The target is a chemotaxis protein from Comamonadaceae, possibly a single domain of it.

Target sequence: MNVLKTLILGGPLGLAHAVREARVARRLRRVATLMDRERALHREHMAQLRAELDALQSRQISSTARAASFWKGLS

Starting binder sequence: SRREYLAFIRRFVAEGRRKLRRERREISPAEVEQLRSALDQLERKVNEFSEEKERRVAERVEEMIRSLGPGDPRIERYAEILLD

This is the structural model for those sequences.
């Protein structure tokens, strides 16, 4: 039941319940925003780690054929 | 999962170090040092990432307590999601 219907049907007690529900909803939206921001930062850090791993795996160490093949088989 | 990927990178570093010990006589000293340094740097970044993540989640839990109250059962669930 939305806030307007609660006010119409519930009188003073309906208003009190609607206010409490609105406050809880705002707090939950704040928490959801915090979680979304943390998850986005985590994805960025994981992408950085992946990029470093990819760079390491593609790095050519060219002085011998053995050094050039060092990274094969590790992944 | 992100936790599994971090574990994979730690295994990659461990395996790389073992391979380096076995094969260092077949690679130049400069290449051995470059490979060792790269593995050390990757491990350091994984460790720093893990430590920073735990710190940030603790800070977010404090914020959730202020928003929801200390006894709200959702706080533990949200913290578990962020750590995963």
């Amino acid at each position: 039941m939305n806030v307007l219907k609660t006010l119409i049907l519930g009188g003073p007690l309906g208003l009190a319940h609607a206010v409490r529900e609105a406050r809880v909803a705002r707090r939950l939206r704040r928490v959801a925003t915090l979680m979304d921001r943390e998850r986005a930062l985590h994805r960025e850090h994981m992408a950085q780690l992946r990029a470093e791993l990819d760079a390491l795996q593609s790095r050519q160490i060219s002085s011998t054929a053995r050094a050039a093949s060092f990274w094969k088989g590790l992944s | 999962s992100r936790r599994e990927y971090l574990a994979f990178i730690r295994r990659f570093v461990a395996e790389g170090r073992r391979k380096l010990r076995r094969e260092r006589r077949e690679i130049s000293p400069a290449e051995v040092e470059q490979l060792r340094s790269a593995l050390d740097q990757l491990e350091r970044k994984v460790n720093e990432f893990s430590e920073e993540k735990e710190r940030r989640v603790a800070e977010r839990v404090e914020e959730m307590i202020r928003s929801l109250g200390p006894g709200d059962p959702r706080i533990e669930r949200y913290a578990e999601i962020l750590l995963d």

All structures and effects on binding described here were computed rather than measured.

## Design 1: L20M

L20, in the binder's first helix, rested against target F70. Introducing L20M was predicted to lower binding sharply, and the starting design was kept. The variant could not be placed reliably on the target, so its contacts were unknown. A branched leucine may have fitted the aromatic ring better than a flexible methionine.

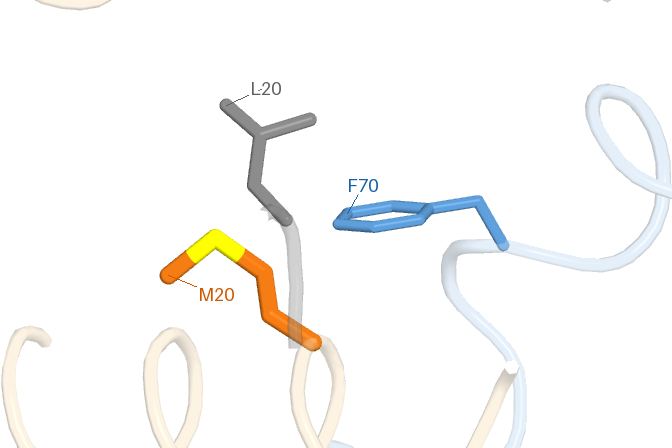
L20M beside target F70, laid onto the earlier design's pose, with the old side chain in gray, the new in orange and the target residue in blue. Dashes in these pictures mark polar contacts in a single prediction; the description keeps to bonds found in a majority of the models.

## Design 2: S67L

S67, near the end of the binder's second helix, made a backbone hydrogen bond to target R27. S67L probably improved binding greatly, judging by the prediction, and was carried forward. The leucine lay against target R30 and V31, where it likely buried nonpolar surface that the small, polar serine had left open.

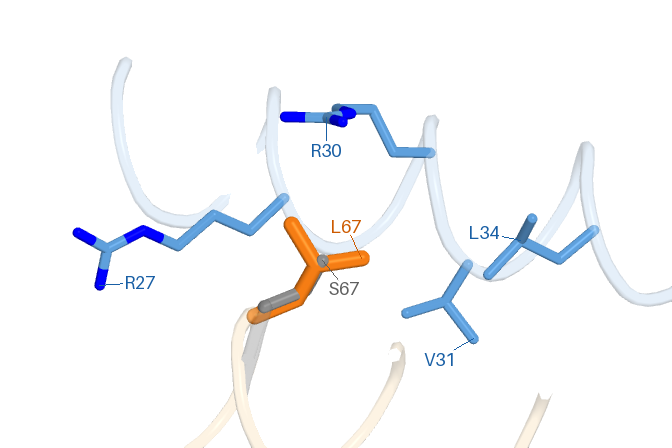
S67L with target R27, R30, V31 and L34.

## Design 3: I27L

I27, in the loop after the binder's first helix, had no consistent target contact in the best design so far. With I27L, predicted binding improved, and the substitution was kept alongside S67L. The leucine only grazed target R66 and F70, while binder Y5 gained contact with target L49. These small changes did not clearly explain the gain.

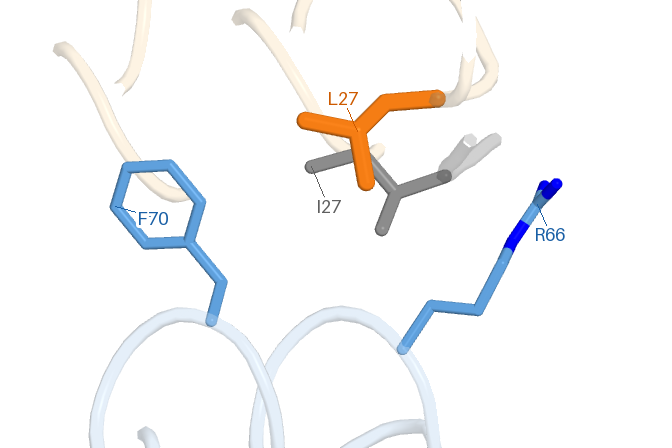
I27L near target R66 and F70, with the old binder laid onto the new pose.

## Design 4: K19I+K53H

Binder K19 lay against target F70 and L74, while K53, in the second helix, formed a salt bridge with target E38 and a hydrogen bond with target H42. Introducing K19I+K53H was predicted to weaken binding greatly, and neither was kept. I19 retained only F70, and H53 merely brushed H42. The shorter side chains probably lacked the reach of lysine, though their effects could not be separated.

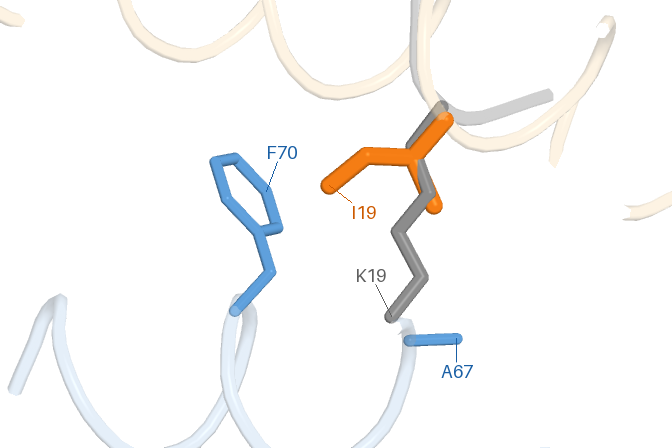
K19I near target A67 and F70, with the old binder laid onto the new pose.

## Design 5: L35M

L35, in the binder's second helix, sat against target A67, F70 and W71. L35M probably impaired binding, as modelled, and was dropped. Methionine touched the same residues, but nearby binder Q34, A38 and Q41 lost contacts with target S63, Q60 and L56, respectively. Its different shape may have shifted this stretch of helix.

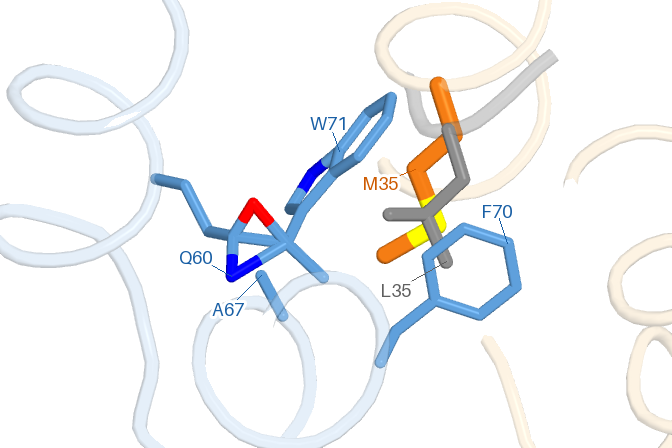
L35M with target Q60, A67, F70 and W71.

## Design 6: E26R+L68Q

Binder E26 made a backbone hydrogen bond to target R66, and binder L68 touched target V31. With E26R+L68Q, predicted binding fell far below that of the best design so far. R26 hardly reached R66, while Q68 stayed against V31. Either bringing two positive charges together or setting a polar amide against valine could have been costly.

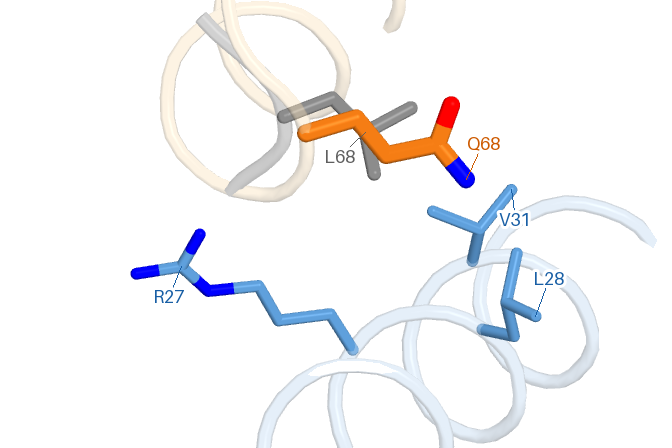
L68Q with target R27, L28 and V31.

## Design 7: L68F

L68, the binder residue meeting target V31 at the end of the second helix, was next changed alone. Introducing L68F was predicted to lower binding severely, so leucine stayed. No dependable bound arrangement emerged. The ring may have been too bulky for this site, but there were no contacts to confirm that.

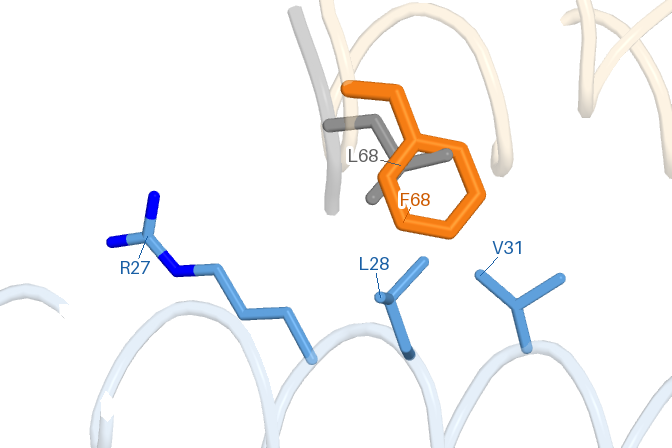
L68F laid onto the earlier design's pose, near target R27, L28 and V31.

## Design 8: L67V

Binder L67 covered target R30 and V31. L67V probably weakened binding, according to the prediction, and was set aside. Valine kept both partners and also touched target R27, but binder R60 lost target L34, and distant hydrogen bonds to target T64 and R66 disappeared. Being shorter and less suited to helices, valine may have seated the binder differently.

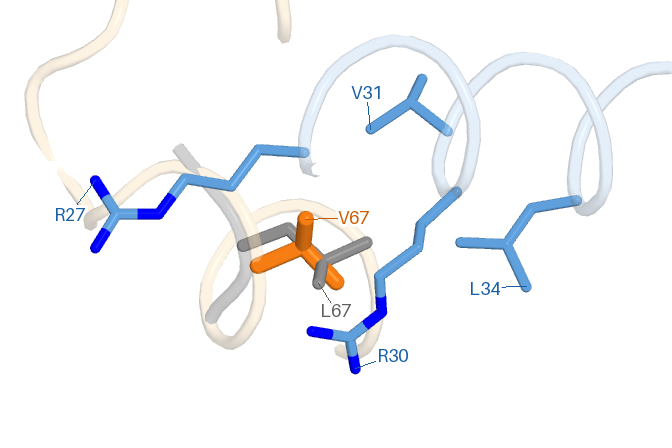
L67V with target R27, R30, V31 and L34.

## Design 9: Y5W+L67R

Y5, in the binder's first helix, lay across target M46, L49, R50 and L53, and binder L67 met target R30 and V31. With Y5W+L67R, computed binding deteriorated against the best design so far. Both positions kept their partners, but R67 brought a positive charge close to R30, and binder L35 and L42 lost target W71. Repulsion was a plausible cause, as was the larger tryptophan ring.

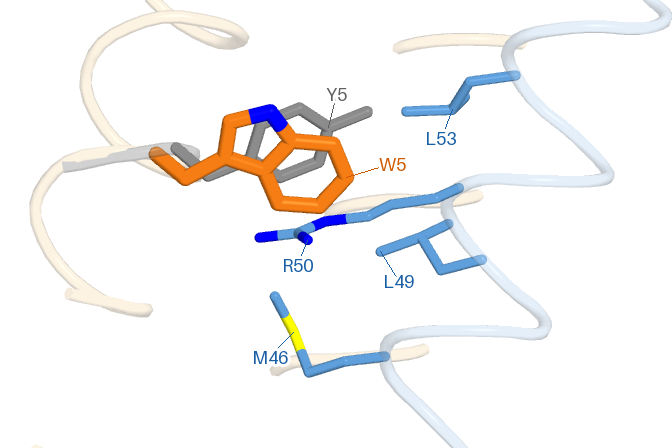
Y5W with target M46, L49, R50 and L53.

## Design 10: L39Y

L39, in the binder's second helix, leaned on target W71. Introducing L39Y was predicted to cause a large drop in binding, and it was not kept. Tyrosine left W71, touching target L56 and hydrogen bonding to target Q60, while binder Y5 lost target L49, R50 and L53. The larger side chain apparently rearranged the interface at a cost the new hydrogen bond could not repay.

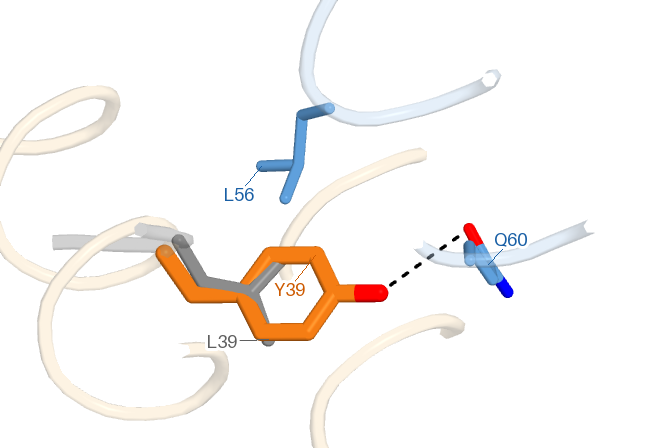
L39Y near target L56 and Q60, with the old binder laid onto the new pose.

## Design 11: L35F

Binder L35 occupied the patch formed by target A67, F70 and W71. L35F probably impaired binding greatly, as modelled, and leucine was retained. Phenylalanine met the same patch, but binder Y5 and I9 lost target L53, and binder E26 lost its hydrogen bond to target R66. Together with L35M, this suggested that shape mattered here as well as hydrophobicity.

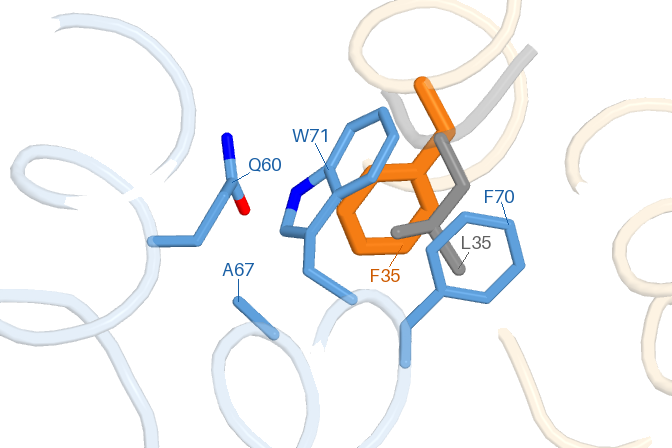
L35F with target Q60, A67, F70 and W71.

## Design 12: K19I+F49Y

Binder K19 touched target F70 and L74, while F49, midway along the second helix, nestled among target H42, H45, M46 and L49. With K19I+F49Y, predicted binding dropped far below that of the best design so far. Both kept their partners, with I19 adding target G73 and Y49 a hydrogen bond to H42, although binder L20 lost F70. The local contacts did not explain the fall. K19I had also appeared in design 4, which cast suspicion on it without isolating it.

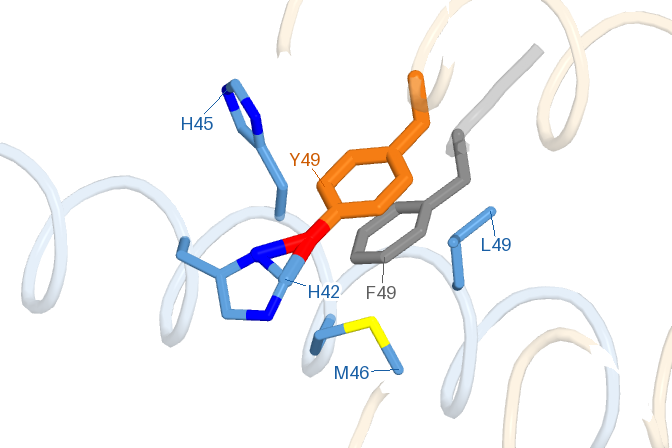
F49Y with target H42, H45, M46 and L49.

## Design 13: A38S+Q41R

In the binder's second helix, A38 touched target Q60 and W71, and Q41 touched target L56. Introducing A38S+Q41R was predicted to lower binding, and the pair was dropped. S38 kept only W71, while R41 exchanged L56 for a salt bridge with target E52. The new charge pair may have been worth less than the lost packing.

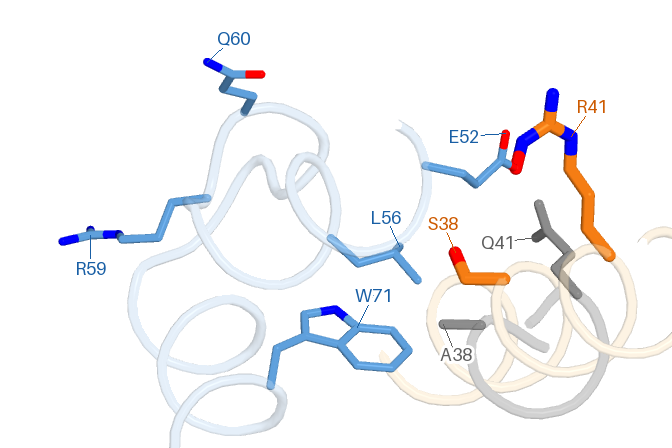
A38S+Q41R with target E52, L56, R59, Q60 and W71.

## Design 14: L68V

Binder L68 rested on target V31. L68V probably made no real difference to binding, by the prediction, and was not adopted. Valine made only glancing contact with target R27, L28 and V31. Set beside the phenylalanine and glutamine variants, this suggested that a modest aliphatic side chain sufficed here even without close packing.

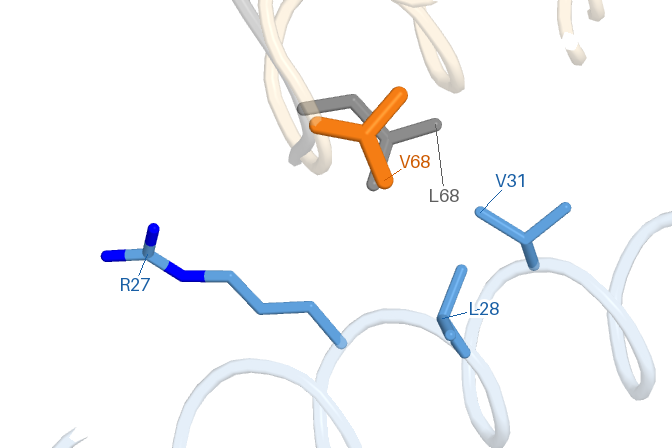
L68V with target R27, L28 and V31.

## Design 15: Q34K

Q34, early in the binder's second helix, hydrogen bonded to target Q60 and S63. With Q34K, predicted binding held steady against the best design so far, which kept its glutamine. Lysine only skimmed those two residues. The hydrogen bonds perhaps contributed little, as often happens where water can replace them.

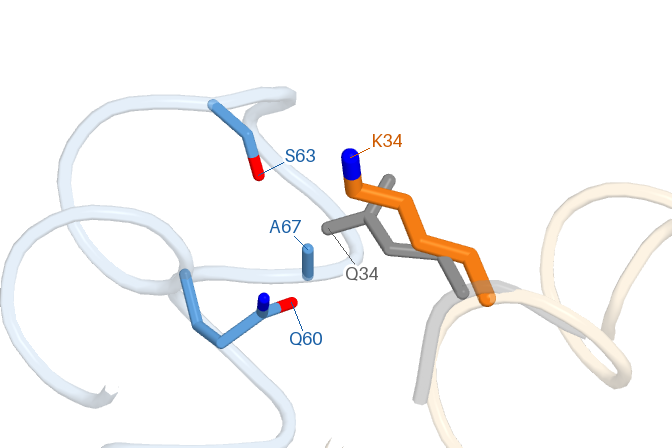
Q34K with target Q60, S63 and A67.

## Design 16: Q41V+L82I

Binder Q41 touched target L56, and L82, in the third helix, lay against target M35 and E38. Introducing Q41V+L82I was predicted to reduce binding greatly, and neither was kept. V41 had no lasting contact, I82 kept its partners, and binder M64 lost target M35. Lost packing may have mattered, as may putting β-branched residues into helices, but neither substitution could be blamed alone.

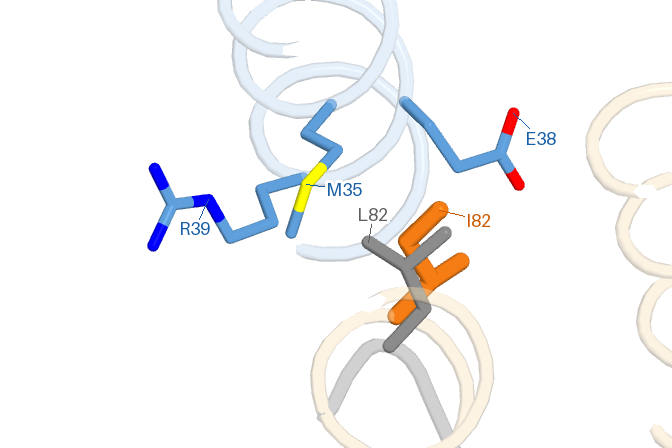
L82I with target M35, E38 and R39.

## Design 17: R2S+I81E

R2, at the start of the binder's first helix, touched target H42 and M46, while I81, in the third, touched target M35. R2S+I81E probably improved binding, as computed, and both were carried forward. S2 hydrogen bonded to H42, and E81 kept M35 while adding a salt bridge with target R39. In the starting design, R2 had also lain near target R43. Either substitution might therefore have suited this positively charged stretch better.

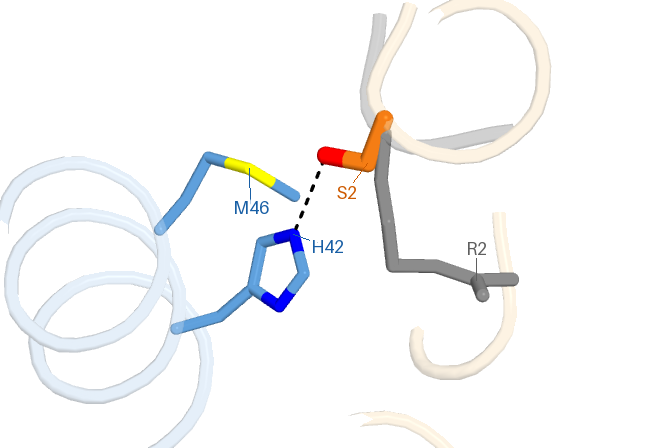
R2S with target H42 and M46.

## Design 18: E26D+E31H

Binder E26 made a backbone hydrogen bond to target R66. Across the loop, binder E31 formed a salt bridge with that arginine and a hydrogen bond with target T64. With E26D+E31H, modelled binding stayed about level with the best design so far, and the pair was not adopted. D26 scarcely met R66, and H31 simply rested against it. A new salt bridge from binder E23 to R66 may have compensated.

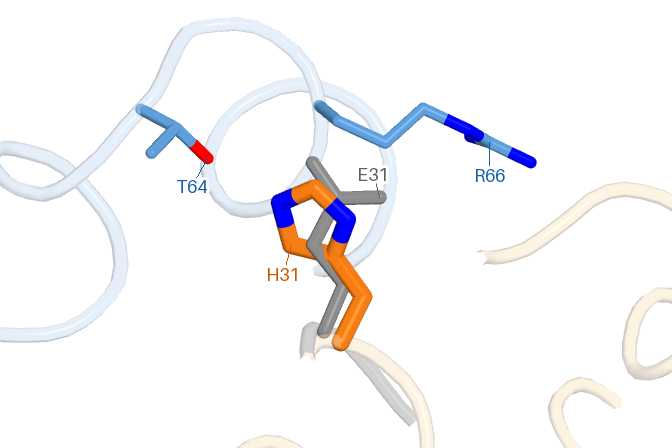
E31H with target T64 and R66.

## Design 19: I9V+A38E

I9, in the binder's first helix, touched target L53, and binder A38 sat against target Q60 and W71. Introducing I9V+A38E was predicted to lower binding, and neither was kept. Both retained their partners and E38 added a hydrogen bond to W71, but binder K19, E31 and Q34 lost hydrogen bonds to the target. Glutamate may have crowded a small site, or valine may have covered L53 less fully.

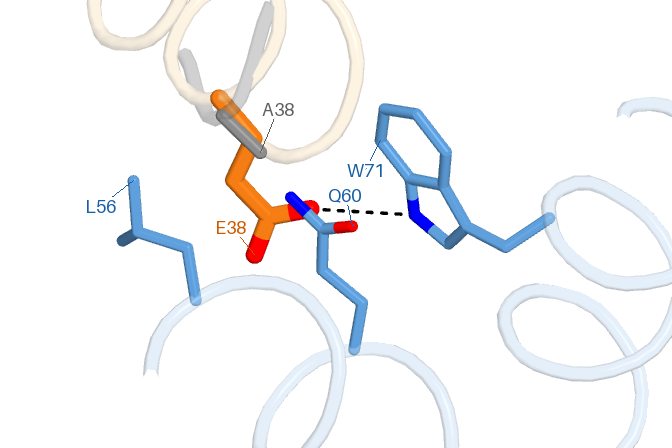
A38E with target L56, Q60 and W71.

## What the target wants from a binder

The best design overall was design 17, which carried R2S+I27L+S67L+I81E. It had a confidently modelled interface and was predicted to bind far better than the start.

Its sequence: SSREYLAFIRRFVAEGRRKLRRERRELSPAEVEQLRSALDQLERKVNEFSEEKERRVAERVEEMIRLLGPGDPRIERYAEELLD

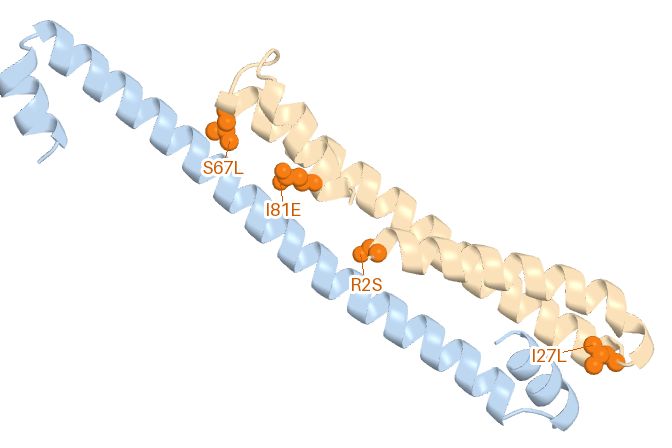
The final complex, with the target in pale blue, the binder in pale orange and the side chains of R2S+I27L+S67L+I81E as orange spheres.

The predictions favored well-fitted aliphatic side chains at both ends of a long interface. Around target F70 and W71, leucine was preferred to every replacement tried at binder positions 20, 35 and 39, and to isoleucine at loop position 27. Near target R30 and V31, leucine at binder position 67 gave the only large gain, while position 68 accepted leucine or valine.

Between these ends, binder Y5, I9, L42 and F49 covered the target helix from H42 to L56, and binder M64, Y78 and L82 gathered around target M35, although none was varied alone. Complementary charges bordered this nonpolar surface, with binder K45 facing target E52, and binder R56 and R60 facing target E38. Serine at binder position 2 and glutamate at 81, the latter facing target R39, were favored as a pair. Binder positions 26, 31 and 34 tolerated some polar exchanges.

The predictions argued against aromatic rings at binder positions 35, 39 and 68, methionine at 20 and 35, and smaller residues at 67. With less certainty, because the substitutions came in pairs, they also disfavored placing arginine beside target arginines and replacing binder K19, A38, Q41 or K53. An added hydrogen bond or salt bridge did not reliably raise predicted binding, particularly when it displaced existing packing.